Q: The target is a Sel1 repeat family protein from Acidithiobacillus: MSSNLITKYSDTEIRGLLYQARKGDATALATLERRARAGHVNAQRYLGVYWFRTKEPERAVACWCAAFPHGCRWSRYYYGKALYLGRGIAQNRFWALRQWRLLSGHPSSVGRLARHALYLYATEITD

The starting nanobody, numbered sequentially along its chain, is: QVQLQESGGGLVQPGGSLRLSCAASGTLSSIYIMGWYRQAPGKERELVASITKGGRANYAESVEGRFTISRDNVKNTLYLQMNSLKPEDTAMYYCRDMFTGSWGQGTQVTVSS

Predicted complex (target, then binder):
């Protein structure tokens, strides 16, 4: 069996759609939305970025909530930040810290950001 | 695309309870996060509760401990149980598919003596 029977959109292609959508290309936005709705995890992540940048934080959070259970660490990081700030979702700082703790063991850049967020914010609510 | 219809609003005295329902035309198990919002006259619409596909609920501080959001994927329905109602809970209540941005039509809750 060949991996070429399974097609995934590249991160570069999806970032290109995001770039065009942010410049007002309605077709690029519609494509990004269609792929996110179909369950493509990178489309969900970047559609979340789109909604966040266009002042639709609730929709941004919903996109990241769709993506992070399927292994998107950046979407989990953004979900944690939204919970911490109460942007697009009701504030829940304990649950935010829980999301960042789940990332904190990863050697990636997002794992490092999560450890930094824990360093800055965990002591503020554990009095 | 999911179509949403709220019901269960009404007039209730302070301290009373109401259960709001939101019927969805699609399957709720495919909806990643749902929310209940409210809008009092002259105020901005505010998110009061949300629930993820996996059942994680999240509440605004003003309603925590009094309101319970739940979803029934078999009945294709989102609920908001509202206990210990106060006059400041008076508002039009909307359910929303937060992924698509789709809104229900709203149901009025009025809490007055």
């Amino acid at each position: 069996m060949s991996s070429n029977l399974i097609t995934k959109y590249s991160d570069t292609e999806i970032r290109g759609l995001l770039y065009q959508a942010r410049k007002g290309d309605a077709t690029a936005l519609a494509t990004l939305e269609r792929r996110a709705r179909a369950g493509h995890v990178n489309a969900q992540r970047y559609l979340g970025v789109y909604w966040f940048r266009t002042k639709e934080p609730e929709r941004a959070v919903a996109c990241w909530c769709a993506a992070f259970p399927h292994g998107c660490r950046w979407s989990r990081y953004y979900y944690g930040k939204a919970l911490y700030l109460g942007r697009g979702i009701a504030q829940n700082r304990f649950w935010a810290l829980r999301q960042w703790r789940l990332l904190s063991g990863h050697p990636s850049s997002v794992g490092r950001l999560a450890r930094h967020a824990l360093y800055l914010y965990a002591t503020e609510i554990t009095d | 695309q999911v179509q949403l219809q709220e019901s269960g609003g009404g007039l209730v005295q302070p301290g009373g309870s109401l259960r709001l329902s939101c019927a969805a035309s699609g399957t709720l198990s495919s909806i990643y996060i749902m929310g209940w919002y409210r809008q009092a006259p002259g105020k901005e619409r505010e998110l009061v509760a949300s629930i993820t596909k996996g059942g994680r609920a999240n509440y605004a501080e003003s309603v925590e401990g009094r309101f319970t959001i739940s979803r029934d994927n078999v009945k294709n329905t989102l609920y908001l149980q509202m206990n210990s109602l106060k006059p400041e809970d008076t508002a039009m209540y909307y359910c929303r598919d937060m992924f698509t941005g789709s809104w229900g039509q709203g149901t009025q809750v009025t809490v007055s003596s």

A: Every structure and outcome here is a computed prediction, with no experimental confirmation.

Q: Is predicted binding tighter or looser after the binder swaps Asn58Met, Met98Arg and Phe99Val?

A: Much looser, with no reliable pose, so the starting design stays. In it, CDR2's Asn58 hydrogen-bonds to the target's Asn92 and Ala90 backbone. In CDR3, Met98 rests against the target's Glu58, and Phe99 against its helical Ala36, Arg37, Ala62, Cys63 and Ala66. Methionine lacks asparagine's amide and valine covers less surface than phenylalanine, but no single swap can be blamed.

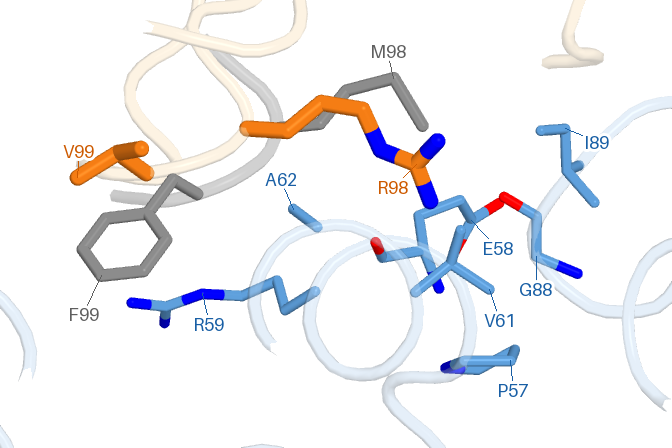
Phe99Val and Met98Arg on the earlier pose near the target's Glu58, Arg59 and Ala62, with old side chains gray, new ones orange and target residues blue. Here and below, any dashes link polar atoms that lie close in one sampled model; the discussion ignores those that don't recur across predictions.

Q: Where does a variant with Arg56Tyr and Tyr59Ala stand against the best design so far?

A: Behind it in predicted binding. CDR2's position 56 trades contact with the target's Trp95 for packing and a hydrogen bond with its Tyr79. The binder also loses Tyr59's faint touch on target Ala90 and Asn58's bond to target Asn92, which may outweigh the gain.

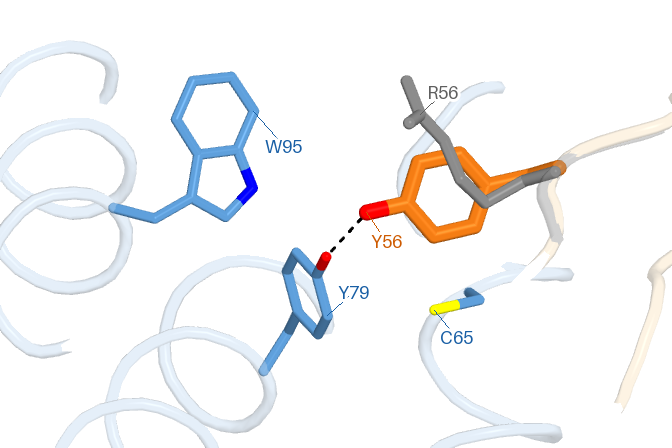
Arg56Tyr near the target's Tyr79 and Trp95, with the old binder laid onto the new pose.

Q: What would you anticipate from Tyr32Lys, Ser50Leu and Thr100Lys?

A: A steep predicted decline, without a dependable pose. Beforehand, CDR1's Tyr32 lies against the target's Ala66, CDR2's Ser50 grazes its Ile89, and CDR3's Thr100 makes a backbone hydrogen bond to its Arg59. Extra positive charge may suit this arginine-bearing surface poorly.

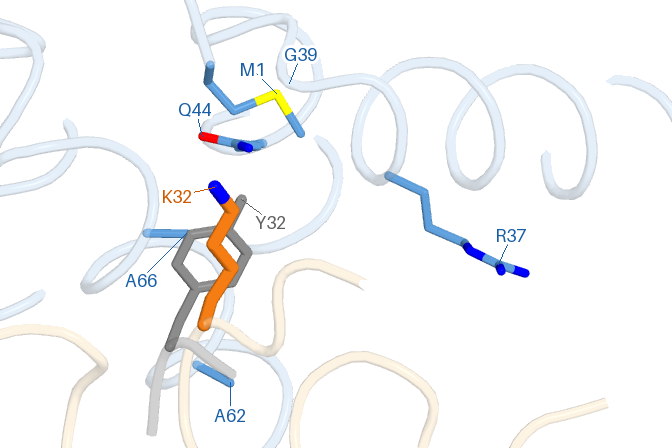
Tyr32Lys near the target's Arg37, Ala62 and Ala66.

Q: Up, down or flat: predicted binding after Arg96Asn?

A: Far down, and the model cannot place the binder with confidence. CDR3's Arg96 sits near the target's like-charged Arg59, so removing it might seem helpful. However, the target's Glu56 and Glu58 are also nearby, and short, neutral asparagine probably forfeits their attraction.

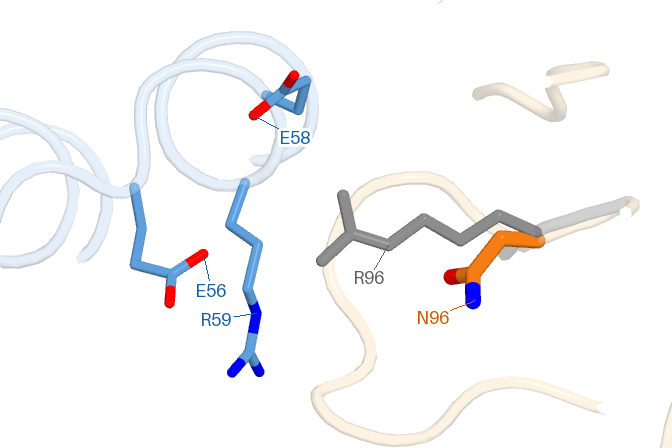
Arg96Asn on the earlier pose near the target's Glu56, Glu58 and Arg59.

Q: Is predicted binding impaired by Ser30Thr and Arg56Lys?

A: No, it's enhanced, and both swaps carry forward. CDR1's Thr30 brushes the target's Arg37, where serine had no steady contact, and Lys56 keeps arginine's contact with the target's Trp95. Such small differences don't clearly explain the gain.

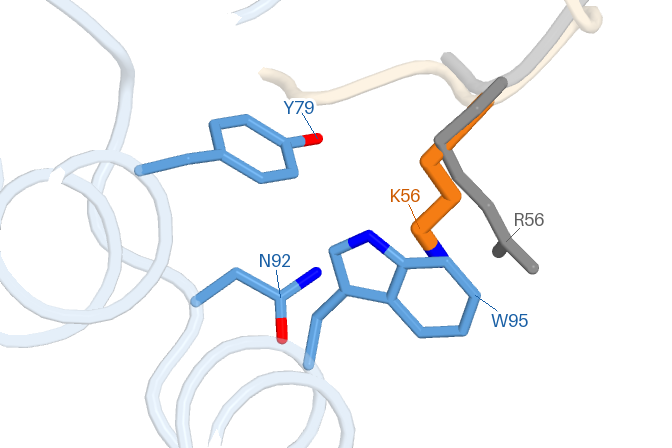
Arg56Lys near the target's Tyr79, Asn92 and Trp95.

Q: Does the model expect tighter or looser binding with Tyr32Trp, Ile33Asn and Asn58Gly?

A: Far looser, with no trustworthy pose. The binder's Tyr32 and Ile33 normally cover the target's Ala66 and Ala62, a nonpolar patch that polar asparagine may suit badly. Glycine also removes the side chain reaching the target's Ile89 and Asn92. Any of the swaps could contribute.

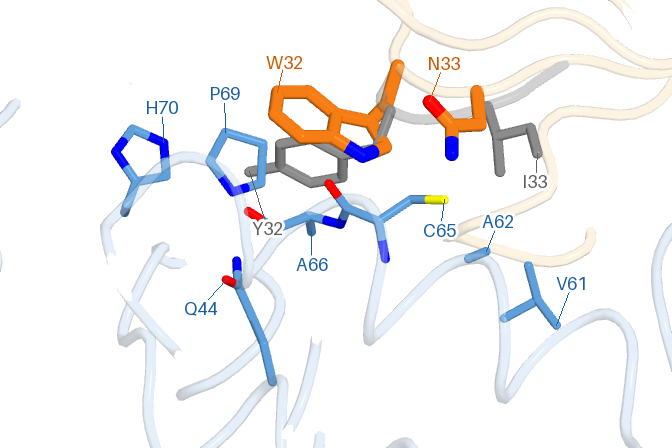
Tyr32Trp and Ile33Asn on the earlier pose near the target's Val61, Ala62 and Ala66.

Q: How does Thr100Gln compare with the best design so far?

A: About level in predicted binding, so Thr100 stays. Its backbone bond to the target's Arg59 gives way to glancing contacts with that residue and the target's Arg37, suggesting that this particular bond is dispensable.

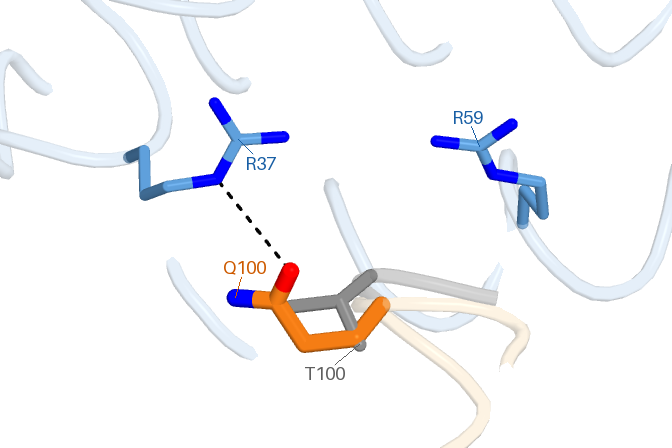
Thr100Gln near the target's Arg37 and Arg59.

Q: What outcome would you expect from Ile33Leu, Lys56Asn and Met98Ala?

A: A predicted improvement, and all three are kept. Leu33 reaches the target's Val61 as well as Ala62. Asn56 still lies against the target's Trp95 and adds hydrogen bonds to it and to Tyr79. Ala98 retains contact with target Glu58, while framework Leu47 gains target Ala90. Broader nonpolar contact and new bonds are both plausible causes.

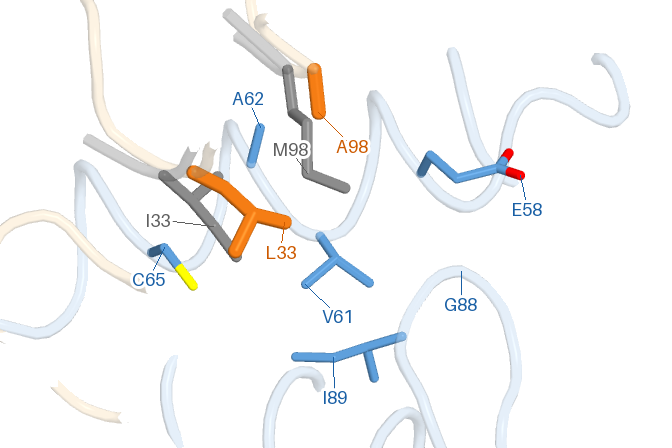
Ile33Leu and Met98Ala near the target's Glu58, Val61 and Ala62.

Q: With Asn56Phe, Asn58Tyr and Gly101Trp, is predicted binding up, down or flat?

A: Sharply down, and no convincing pose emerges. Aromatic rings replace the binder asparagines that bond to the target's Tyr79, Trp95 and Asn92, plus a CDR3 glycine that skims its Arg59. Crowding and lost hydrogen bonds are both possible.

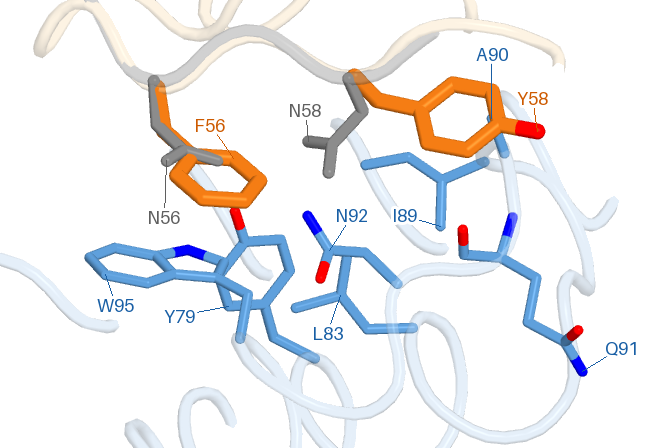
Asn58Tyr and Asn56Phe on the earlier pose near the target's Tyr79, Ile89, Asn92 and Trp95.

Q: Do Asn56Tyr, Asn58Gln and Thr100Tyr impair predicted binding?

A: Yes, severely, and the binder shifts. Tyr56 leaves the target's Tyr79 and Trp95 for Pro69, Gln58 leaves its Ile89 and Asn92 for Cys65, and Tyr100 leaves its Arg59 for Glu33 and Arg37. The binder's Leu33 also loses target Val61. The larger side chains may not fit the original arrangement.

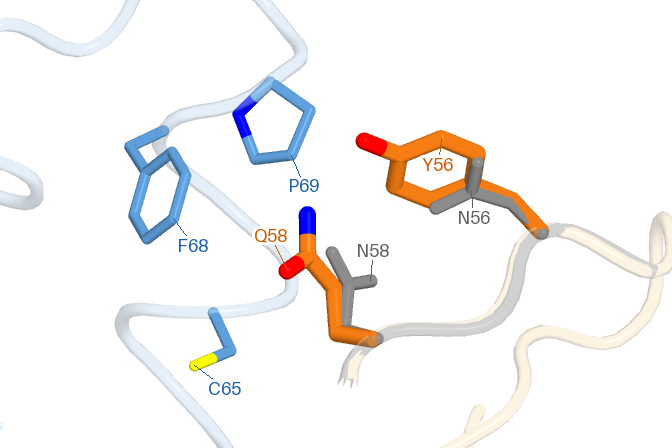
Asn58Gln and Asn56Tyr near the target's Cys65, Phe68 and Pro69, with the old binder laid onto the new pose.

Q: Tighter or looser in the model after Asn56Thr?

A: Neither, really, so Asn56 stays. Threonine loses the hydrogen bonds to the target's Tyr79 and Trp95 but still rests against Trp95. That contact may matter more than the bonds.

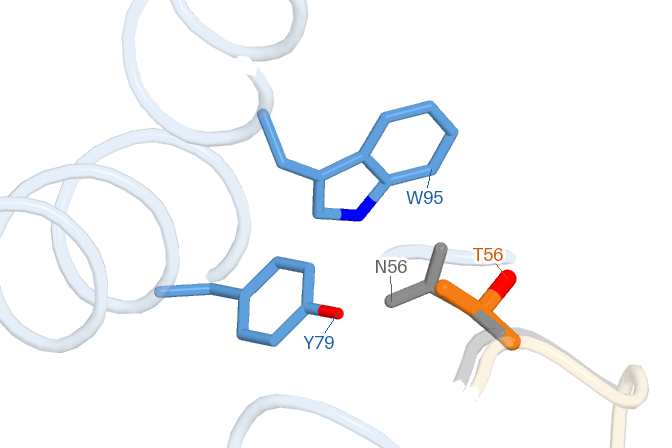
Asn56Thr near the target's Tyr79 and Trp95.

Q: Where do Asn56Tyr, Tyr59Ala and Arg96Lys leave the binder?

A: Well behind the best design so far in predicted binding. Arg96 forms salt bridges with the target's Glu56 and Glu58, whereas lysine, lacking arginine's broad charged tip, holds only Glu58. Tyr56 merely skims the target's Tyr79 and Trp95, and Ala59 its Ala90 and Gln91. The binder's Asn58 also loses target Ile89, so the damage may be shared.

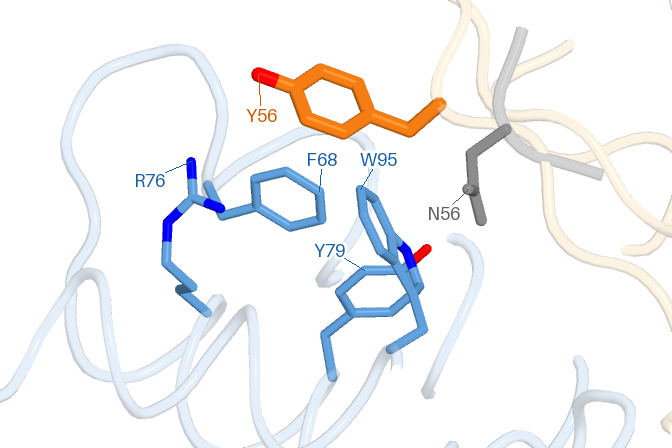
Asn56Tyr near the target's Phe68, Tyr79 and Trp95.

Q: What would you anticipate for Ser50Thr, Asn58Gln and Phe99Gln?

A: A large predicted decline, with the pose uncertain. Thr50 adds bulk beside the target's Ile89, and Gln58 lengthens the side chain that bonds to its Asn92. Gln99 puts a polar group where a ring covered the target's Ala36, Ala62 and Cys63. Each could disturb the fit.

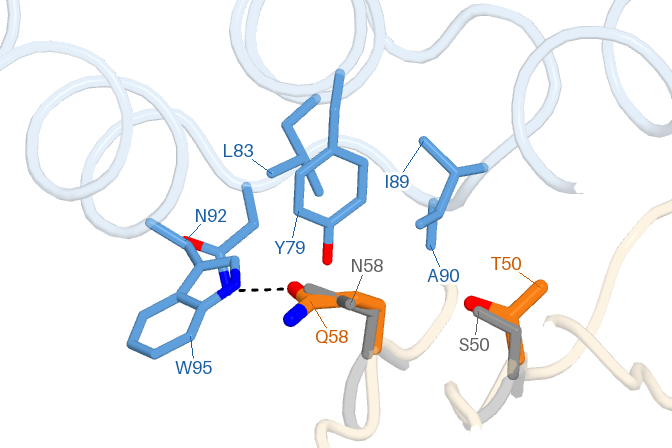
Asn58Gln and Ser50Thr near the target's Ile89, Ala90 and Asn92.

Q: Up, down or flat for predicted binding with Ala98Phe?

A: Far down. Phenylalanine touches the target's Glu58 as alanine does, but the binder's Leu47 loses target Ala90. A rigid ring may be hard to accommodate here, though the contacts hardly explain so large a drop.

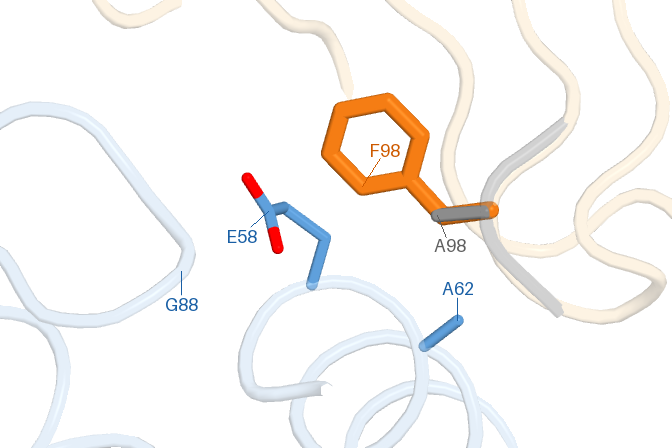
Ala98Phe near the target's Glu58, Ala62 and Gly88.

Q: Is binding expected to suffer from Asn56Pro and Ala98Tyr?

A: Yes, badly, and the pose moves. Pro56 keeps contact with the target's Trp95 but loses the hydrogen bonds. Tyr98 keeps target Glu58 and adds a backbone bond to target Arg59. Despite some gains elsewhere, the binder's Leu47 comes away from the target's Ile89 and Ala90. This fits a ring at 98 being awkward, though proline may contribute.

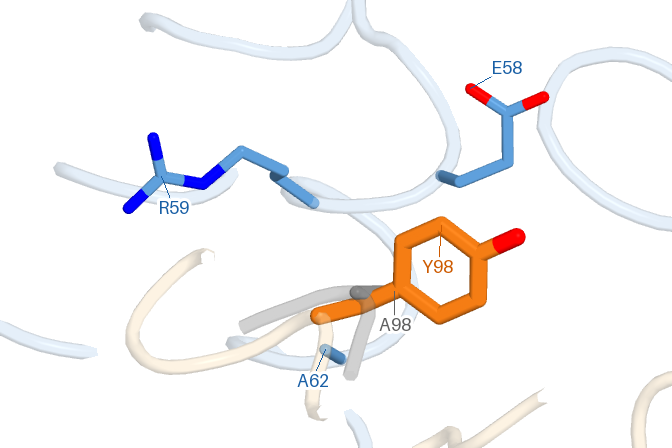
Ala98Tyr near the target's Glu58, Arg59 and Ala62.

Q: Do Tyr59Phe and Phe99Leu tighten or loosen predicted binding?

A: They loosen it greatly, leaving no reliable pose. The binder's Tyr59 only grazes target Ala90, while Phe99 spans the target's Ala36, Arg37, Ala62 and Cys63. Losing that broad ring is the likelier cause, although neither swap is isolated.

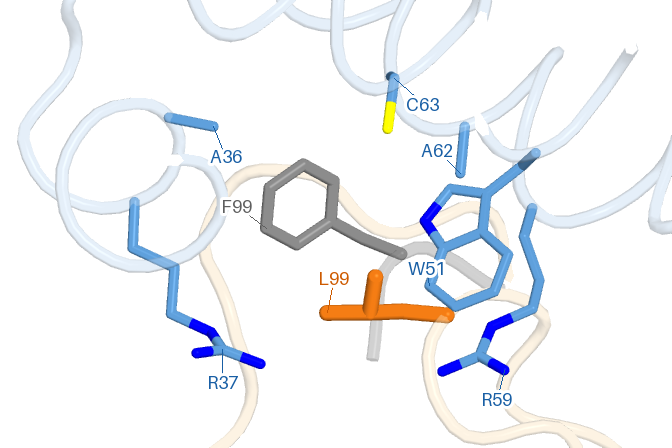
Phe99Leu near the target's Ala36, Arg37, Ala62 and Cys63.

Q: Where does Tyr32Pro stand against the best design so far?

A: Ahead in predicted binding, and it carries forward. Proline keeps tyrosine's contact with the target's Ala66 and adds its Cys65. The binder's Asn58 regains its bond to the target's Ala90 backbone, though Thr30 loses target Arg37. A compact ring may sit more snugly on this helix and stiffen CDR1.

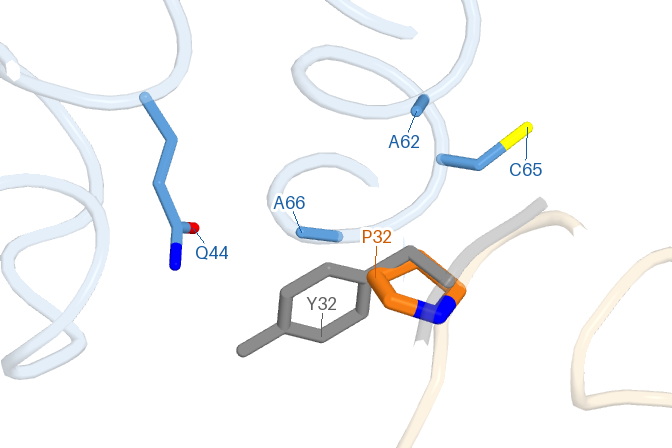
Tyr32Pro near the target's Ala62, Cys65 and Ala66.

Q: What would you expect from Ala98Met?

A: Essentially no predicted change, so Ala98 stays. Methionine also rests against the target's Glu58, to which framework Tyr37 gains a hydrogen bond. A flexible chain seems tolerated where rings are not, and the earlier Met98Ala swap probably contributed little.

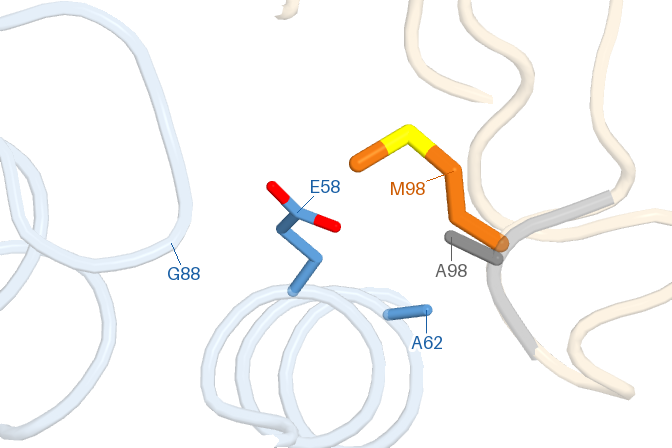
Ala98Met near the target's Glu58, Ala62 and Gly88.

Q: Which design is best overall?

A: The one carrying Ser30Thr, Tyr32Pro, Ile33Leu, Arg56Asn and Met98Ala, with a confidently modelled interface and far better predicted binding than the start: QVQLQESGGGLVQPGGSLRLSCAASGTLSTIPLMGWYRQAPGKERELVASITKGGNANYAESVEGRFTISRDNVKNTLYLQMNSLKPEDTAMYYCRDAFTGSWGQGTQVTVSS

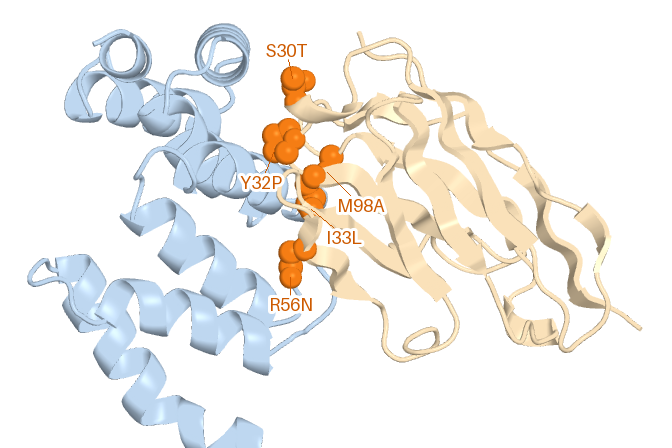
The final complex, with the target pale blue, the binder pale orange and side chains that differ from the start as orange spheres.

Q: What does this target want from a binder?

A: The predictions favor nonpolar coverage of its helices: Pro32 against the target's Cys65 and Ala66, Leu33 against its Val61 and Ala62, and Phe99 across its Ala36, Arg37, Ala62 and Cys63. They favor arginine at binder position 96, pairing with the target's Glu56 and Glu58, and alanine or methionine at 98. In CDR2, they favor asparagine or threonine at 56 against target Trp95, and Asn58 bonding to the target's Ala90 and Asn92. Framework Tyr37 and Leu47 support the interface at target Glu58 and Ile89.

They argue against removing Arg96 or placing an aromatic ring at 98. Rings at 56 and replacements for Asn58 or Phe99 also look unfavorable, though that evidence comes only from combined swaps.